User: Which surface does this nanobody cover on its target, a MarR family transcriptional regulator from Bacillus?

Target: MTYFDEVVARLNIDDVSLLTLLQECGANRLIKGMTKEDFKIESVKLDTQFSEATIRSALSKLEALLLIERDSTSKHHKFIITSYGIMALEYHLEGEMI

Starting nanobody: EVQLVESGGGLVQPGGSLRLSCAASGFSRWFFLSIGWVRRAPGKGEELVAYIKVLAGETDYADSVKGRFTISADISKNTAYLQMNSLRVEDTAVYYCAKMLQDDLRYASHWGQGTLVTVSS

Backbone model:
Amino acid sequence: MTYFDEVVARLNIDDVSLLTLLQECGANRLIKGMTKEDFKIESVKLDTQFSEATIRSALSKLEALLLIERDSTSKHHKFIITSYGIMALEYHLEGEMI
Amino acid sequence: EVQLVESGGGLVQPGGSLRLSCAASGFSRWFFLSIGWVRRAPGKGEELVAYIKVLAGETDYADSVKGRFTISADISKNTAYLQMNSLRVEDTAVYYCAKMLQDDLRYASHWGQGTLVTVSS
């Protein structure tokens, strides 16, 4: 199909979960960007726990796919969801990808 | 299977109040973190009435209902609510809850079946 179809097909449930947290926390703006620790904190509120290895792996993948961006101007890097990341979530909700 | 079910609709006099509920079944509570209430009045299109993004702590309302309607959510109960106060005849509509990743009807992915609110003396 399209390049974007291929990107979405490569997202597993952890990838989608982290994208979902970013979107639901409003992290589409840098001031609301999430650190790795924020993912742990927010996931506990949702009765879900990610290992640090899972968070690191998913963030690396999502960044490589341009679905998130990293701000490295401070000691604790912040992540935001991009327009492409939001589109991937919308596609997932409509198509039940993964 | 994802299902959204609205309840709390009915007949009420002008000036009265109703509280609508939207419950989700068959999936994670993650689904309820960004939810909109949409209404369709007879002969009219869809209007996004209220929107909540729970984790961001953000809400937004249509100008037509600001100050009268309040959206809220209880993550632990997997339920969203619309408190409707100072109801007017023009609020008569079928009210739907919808999962919405963004504050725009074009991004509504899942819809409930709707609950009828009639405001009439």
């Amino acid at each position: 199909m399209t390049y974007f179809d291929e990107v979405v097909a490569r997202l597993n449930i952890d990838d989608v979960s982290l994208l979902t947290l970013l979107q639901e926390c409003g992290a589409n703006r840098l001031i609301k960007g999430m650190t790795k620790e924020d993912f742990k904190i927010e996931s506990v509120k949702l009765d879900t726990q990610f290992s640090e290895a899972t968070i690191r792996s998913a963030l690396s993948k999502l960044e490589a796919l341009l679905l998130i961006e990293r701000d490295s101007t401070s000691k604790h890097h912040k992540f935001i969801i991009t327009s492409y990341g939001i589109m991937a979530l919308e596609y997932h909700l409509e198509g039940e990808m993964i | 299977e994802v299902q959204l079910v609205e309840s709390g609709g009915g007949l009420v006099q002008p000036g009265g109040s109703l509280r609508l509920s939207c419950a989700a079944s068959g999936f994670s509570r993650w689904f309820f973190l960004s939810i909109g209430w949409v209404r369709r009045a007879p002969g009219k299109g869809e209007e996004l009435v209220a929107y909540i993004k729970v984790l961001a702590g953000e809400t937004d309302y249509a100008d037509s209902v600001k100050g009268r309607f309040t959206i809220s959510a209880d993550i632990s109960k997997n339920t969203a609510y619309l408190q409707m106060n100072s109801l007017r005849v023009e609020d008569t509509a079928v009210y739907y809850c919808a999962k919405m990743l963004q504050d725009d009807l074009r991004y509504a992915s899942h819809w409930g079946q709707g609950t009828l609110v009639t405001v009439s003396s």

Model: It covers a mostly helical face, including a patch lined by target T20, L21 and L46, the acidic E24, and a stretch from I86 to L93. All structures and outcomes here are computed predictions, with nothing measured. Numbering runs sequentially along each chain. Mutated positions always belong to the binder, and their contact partners to the target. Each step is compared with the reference, the best design so far.

User: W30 lies against target S17, T20, L21, L46, T48 and F50, A56 shares a backbone hydrogen bond with E24, and Y107 touches E90. Is it harmful or helpful to change W to F at position 30, A to P at 56 and Y to F at 107?

Model: Very harmful, by prediction. No reliable pose emerges. Proline lacks a backbone NH and could disrupt the bond to E24, though its effect is not isolated.

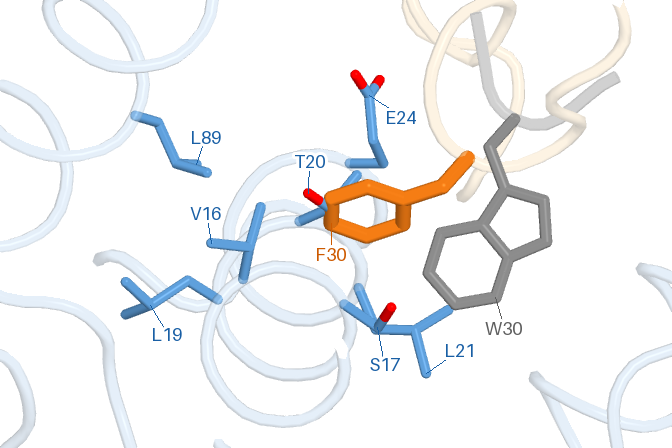
W to F at position 30, overlaid on the earlier pose near T20 and L21, with the old side chain gray, the new orange and target residues blue. These views use one predicted model apiece and draw its polar contacts as dashes; the discussion ignores those that don't recur across predictions.

User: Binder R29 touches L46, Q102 touches I86 and Y107 meets E90. What happens with R to Q at position 29, Q to K at 102 and Y to Q at 107?

Model: Predicted binding deteriorates. The placement is uncertain, so contacts cannot explain why.

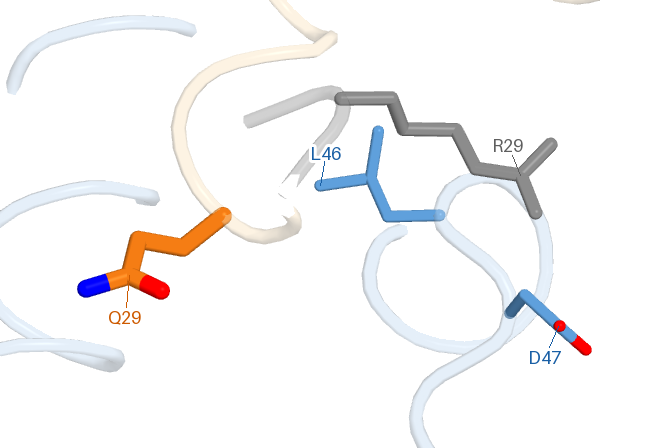
R to Q at position 29, overlaid on the earlier pose near target L46 and D47.

User: W30 covers the L21 patch, R106 has no steady partner and Y107 meets E90. How do W to F at position 30, R to S at 106 and Y to G at 107 affect the bound state?

Model: It is strongly destabilised in the model, with no dependable pose. Glycine removes a ring and may loosen CDR3.

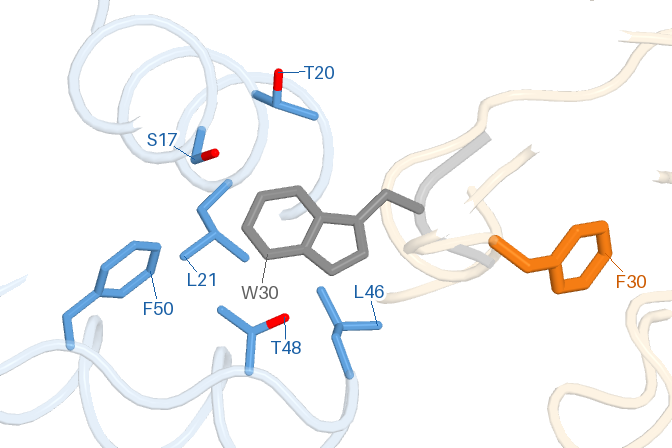
W to F at position 30, overlaid on the earlier pose near target L21 and F50.

User: L33 touches E24 and L46, and E58 pairs with target K32. L101 bonds to Q23 through backbone and rests against L89, E90 and L93. Do L to P at position 33, E to F at 58 and L to G at 101 impair binding?

Model: Yes, predicted binding is severely impaired. The pose is unresolved, but losing both leucines and a salt bridge plausibly removes too much support.

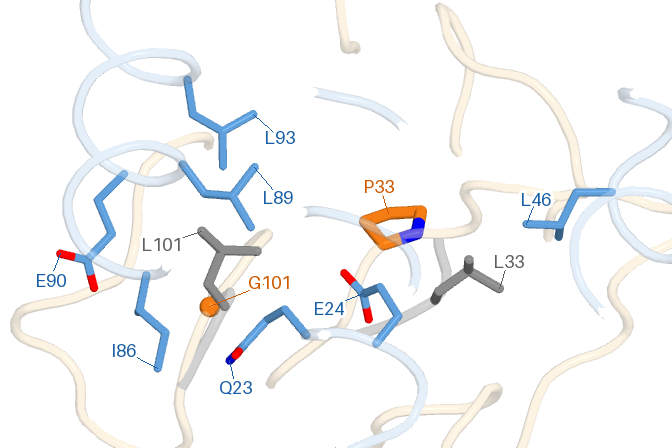
L to G at position 101 and L to P at 33, overlaid on the earlier pose near target E24 and L93.

User: W30 covers the L21 patch, K53 touches E24 and bonds to the Q23 backbone, and D103 has no steady partner. Evaluate W to F at position 30, K to R at 53 and D to S at 103.

Model: Predicted affinity increases, and this becomes the reference. F30 keeps the same partners, R53 touches E24 without the Q23 bond, and S103 stays unengaged. Binder S28 gains a hydrogen bond to E96, and binder R29 reaches I13 and forms a salt bridge with D14, while binder S34 loses its backbone bond to E24. The added contacts may help, but no single mutation earns the credit.

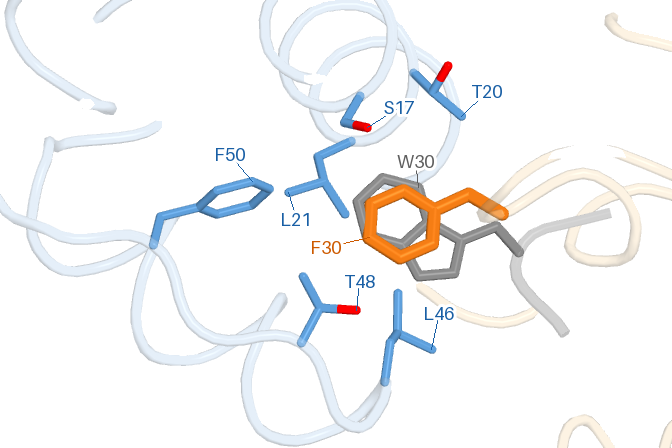
W to F at position 30 beside target T20, L21 and L46.

User: F30 now covers that patch. Is F to T at position 30 harmful or helpful?

Model: Very harmful in the prediction, leaving no trustworthy pose. Threonine is probably too short to replace the ring.

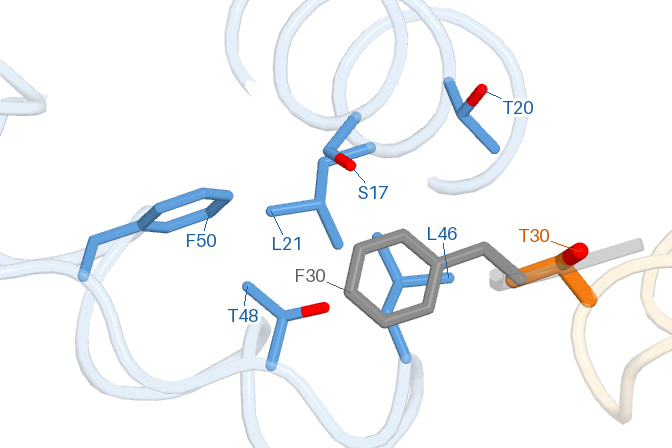
F to T at position 30 beside target L21, L46 and F50.

User: F30 covers the patch, K99 forms a salt bridge with E24, and L101 meets L89, E90 and L93. What happens with F to Y at position 30, K to Q at 99 and L to E at 101?

Model: Predicted binding deteriorates sharply, with no settled pose. Removing a positive charge near E24 and adding a negative one near E90 probably suits this acidic surface poorly.

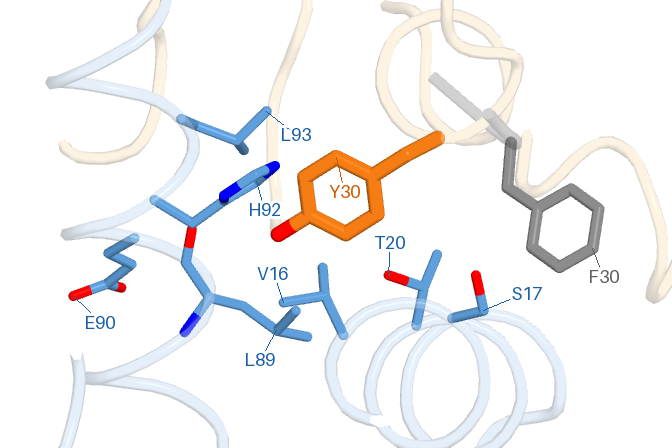
F to Y at position 30, overlaid on the earlier pose near target S17 and T20.

User: Binder R29 pairs with D14 and bonds to S17, F30 covers the patch, and Y107 meets E90. How do R to W at position 29, F to N at 30 and Y to H at 107 affect the bound state?

Model: The modelled complex is greatly destabilised and its geometry unclear. Losing the salt bridge and the ring at 30 could both contribute.

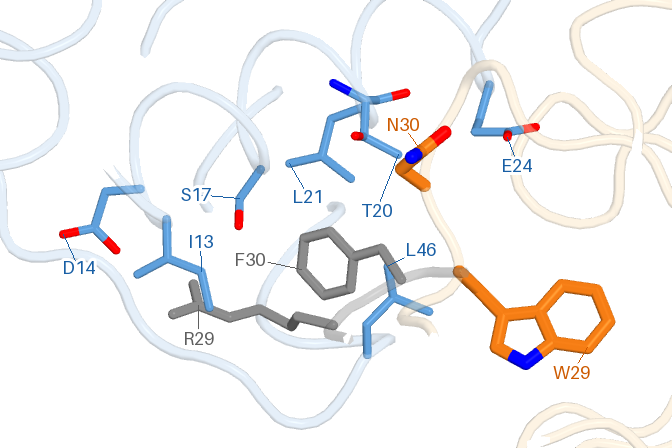
F to N at position 30 and R to W at 29, overlaid on the earlier pose near target D14 and L21.

User: F31 touches L93, R53 touches E24, and A56 sits against E24 and C25. Do F to V at position 31, R to F at 53 and A to R at 56 impair binding?

Model: Yes, heavily, by prediction. No convincing pose remains. Arginine may crowd the close backbone approach at 56, while phenylalanine removes a charge beside E24.

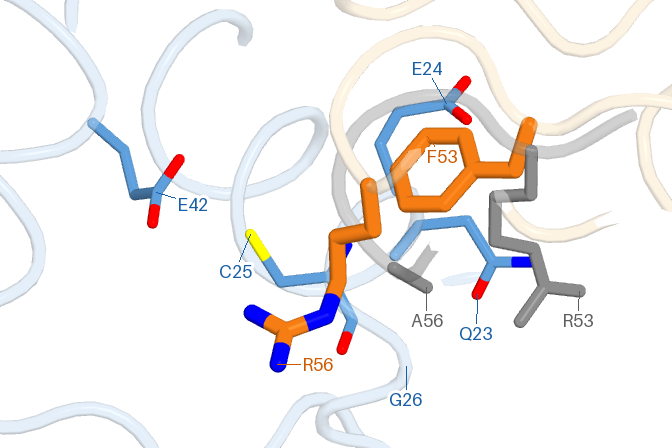
A to R at position 56 and R to F at 53, overlaid on the earlier pose near target E24 and C25.

User: F30 covers the patch, binder F32 has no steady partner, and R53 touches E24. Evaluate F to W at position 30, F to I at 32 and R to K at 53.

Model: There is no discernible effect on predicted affinity, so the reference stays. W30 trades F50 for I98, I32 stays unengaged, and K53 bonds to the Q23 backbone. Links to target I13, D14 and E96 disappear, perhaps offsetting any gain.

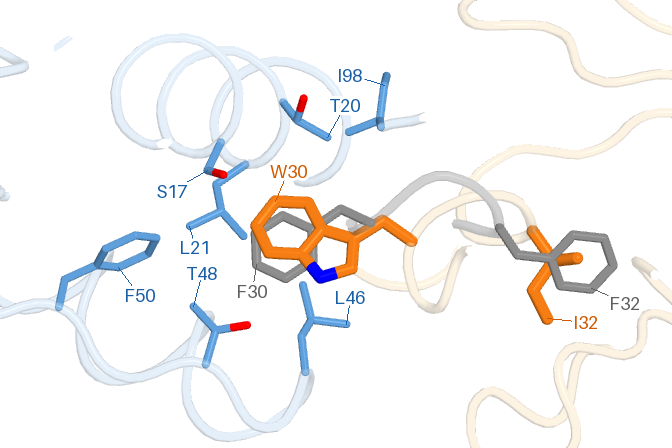
F to W at position 30 and F to I at 32, with target L21, L46 and I98.

User: Positions 30 and 32 start as before, and S109 only grazes L93 and M97. Are F to W at position 30, F to I at 32 and S to H at 109 harmful or helpful?

Model: Helpful, by prediction, and all are carried forward. H109 hydrogen-bonds to E90 and touches E94, W30 covers S17, T20, L21 and L46, and I32 has no steady partner. R53 bonds to the Q23 backbone, L101 leans against Q23, and A56 gains a backbone bond to target K32, though links to I13, D14 and E96 go. Only H109 and R53 distinguish this from the previous variant, so one or both probably matter.

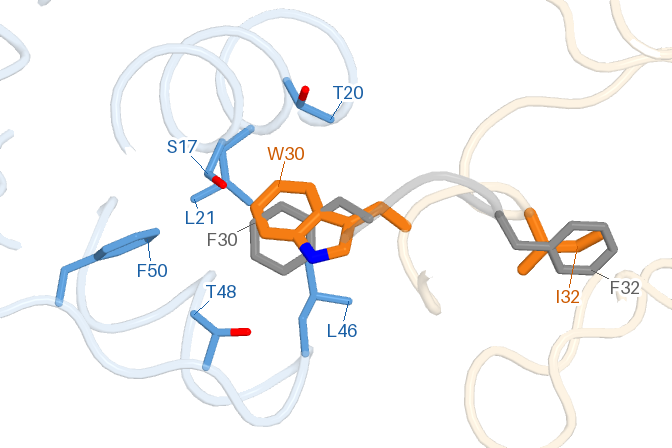
F to W at position 30 and F to I at 32, with target T20, L21 and L46.

User: W30 now touches S17, T20, L21 and L46. What happens with W to F at position 30 alone?

Model: Predicted binding deteriorates. F30 loses L21, although binder H110 gains L93. The larger ring seems to fill the patch better here, so the earlier gain with phenylalanine may have come from its companion mutations.

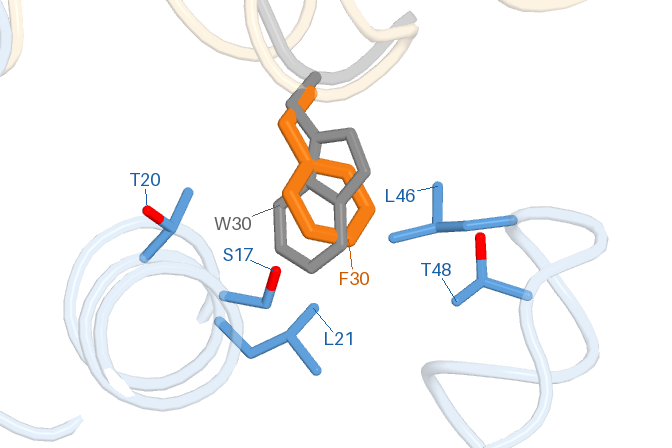
W to F at position 30 beside target S17, T20 and L21.

User: L33 lies against E24 and L46. How does L to K at position 33 affect the bound state?

Model: It is predicted to be strongly destabilised, with no reliable placement. Despite the nearby acid, this site probably needs nonpolar packing.

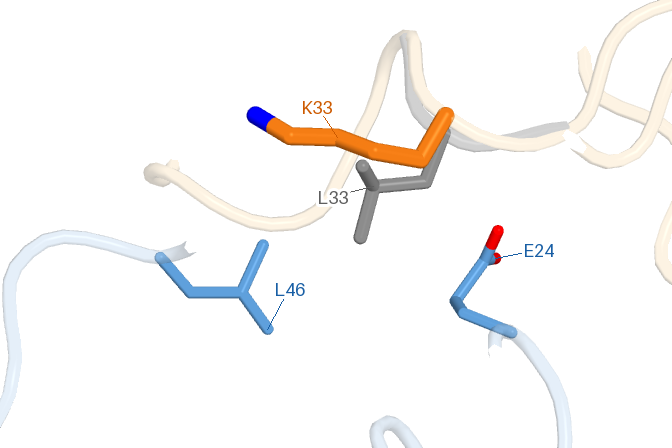
L to K at position 33 beside target E24 and L46.

User: W30 covers the patch, Q102 touches I86, and H109 bonds to E90. Do W to Y at position 30, Q to G at 102 and H to S at 109 impair binding?

Model: Yes, computed binding is far worse. The pose is uncertain, but each side chain shrinks, plausibly thinning contact in both CDR1 and CDR3.

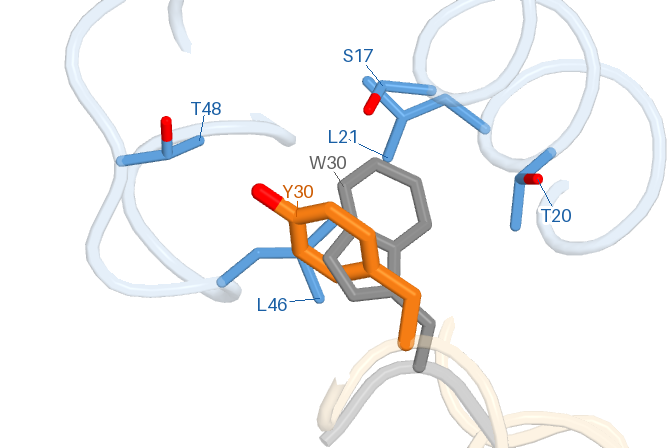
W to Y at position 30 beside target T20, L21 and L46.

User: F27 has no steady target contact. Evaluate F to N at position 27.

Model: Predicted affinity increases, and N27 joins the reference. It has no steady partner either, while binder H110 gains contact with L93. The contacts offer no direct explanation, though an effect on CDR1 shape is possible.

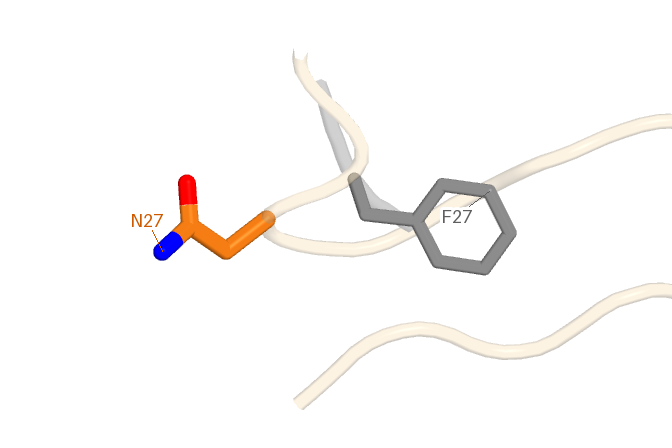
F to N at position 27, with no target residue close enough to draw.

User: L33 touches E24 and L46, A56 meets E24 and C25, and H110 touches L93, E96 and M97. Are L to K at position 33, A to K at 56 and H to W at 110 harmful or helpful?

Model: Very harmful in the model, with no credible pose. Lysine at 33 is damaging alone, so this says little about the others.

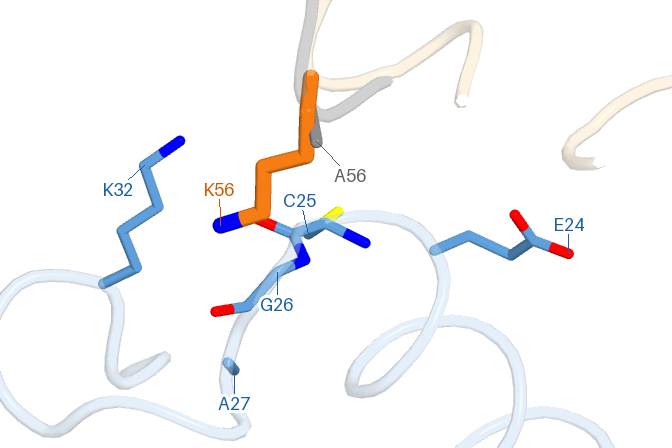
A to K at position 56, overlaid on the earlier pose near target E24, C25 and K32.

User: Binder R29 now lacks a steady partner, H109 bonds to E90, and H110 touches L93, E96 and M97. What happens with R to F at position 29, H to D at 109 and H to W at 110?

Model: Predicted binding deteriorates sharply. F29 touches L46, W110 keeps only M97, and D109 sits near E90 and E94. Binder F31 gains M97, while L101 loses its packing against Q23. Repulsion between the acids is a likely contributor, though not isolated.

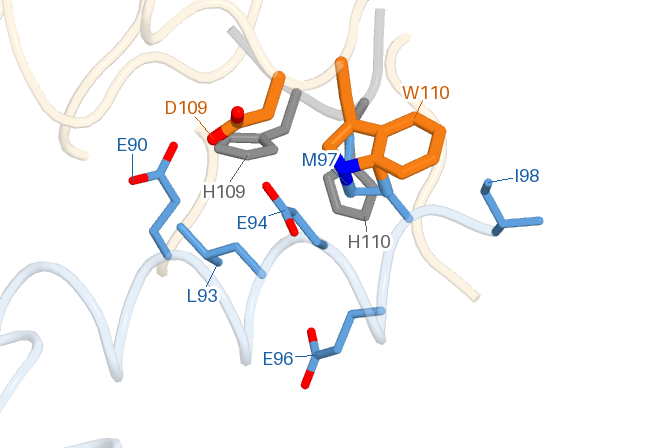
H to D at position 109 and H to W at 110 near target E90, E94 and M97.

User: R53 bonds to the Q23 backbone, A56 bonds to the E24 backbone, and K99 pairs with E24. How do R to P at position 53, A to V at 56 and K to R at 99 affect the bound state?

Model: It is greatly destabilised in the prediction, and no clear pose survives. Together these mutations probably disturb the bonding around Q23 and E24.

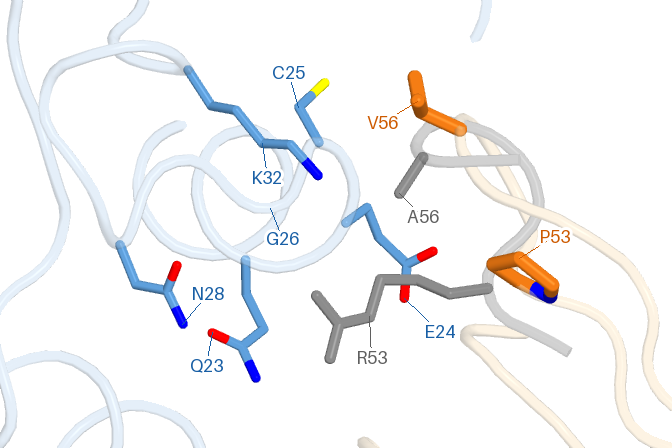
A to V at position 56 and R to P at 53 near target Q23, E24 and C25.

User: W30 rests against S17, T20, L21, L46 and T48. Does W to Q at position 30 impair binding?

Model: Yes, predicted binding is impaired. Q30 merely brushes T20 and E24, although binder L55 gains K45. A flexible polar side chain probably cannot replace the broad ring.

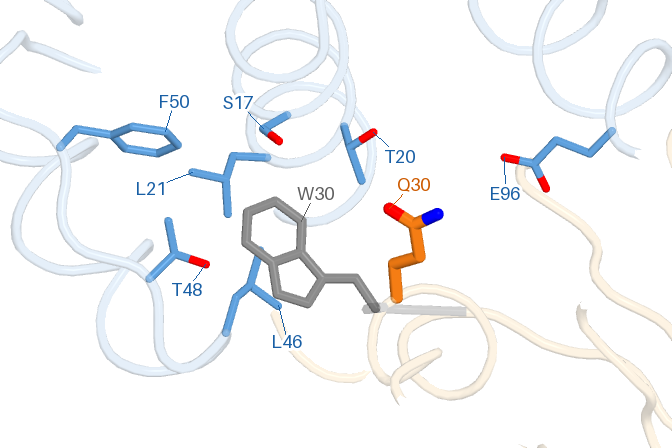
W to Q at position 30 beside target T20, L21 and L46.

User: Which design ranks best overall?

Model: The reference carrying F to N at position 27, F to I at 32, K to R at 53, D to S at 103 and S to H at 109. It is predicted to bind far better than the start, with moderate confidence in its interface.

Its sequence: EVQLVESGGGLVQPGGSLRLSCAASGNSRWFILSIGWVRRAPGKGEELVAYIRVLAGETDYADSVKGRFTISADISKNTAYLQMNSLRVEDTAVYYCAKMLQSDLRYAHHWGQGTLVTVSS

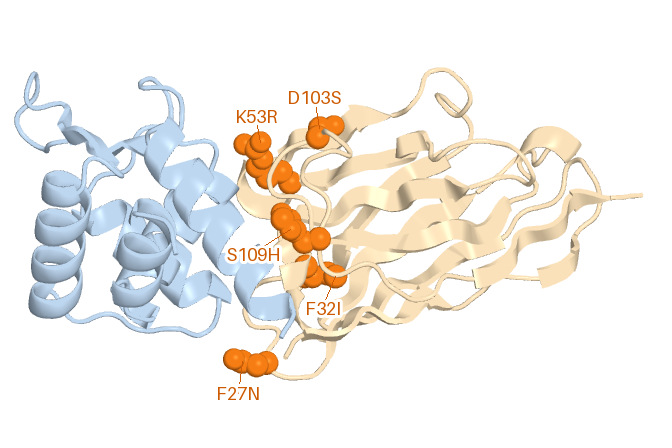
The final complex, with the target pale blue, the binder pale orange and side chains that differ from the start as orange spheres.

User: What does this target want from a binder?

Model: The predictions favor a large aromatic, preferably W, at binder position 30 over target T20, L21 and L46, a nonpolar L at 33, and N over F at 27. Single mutations support each of these.

Grouped mutations and contacts suggest the rest. Target Q23 and E24 appear to suit positively charged R53 and K99, with a small A56 making a backbone bond. The helix carrying target E90 and L93 appears to suit a hydrophobic L101 and a hydrogen-bonding H109, alongside Y107 and H110.

The predictions argue against small or polar replacements at 30 and lysine at 33. More tentatively, they disfavor acids at 101 or 109, bulk at 56, and proline or glycine at contact positions.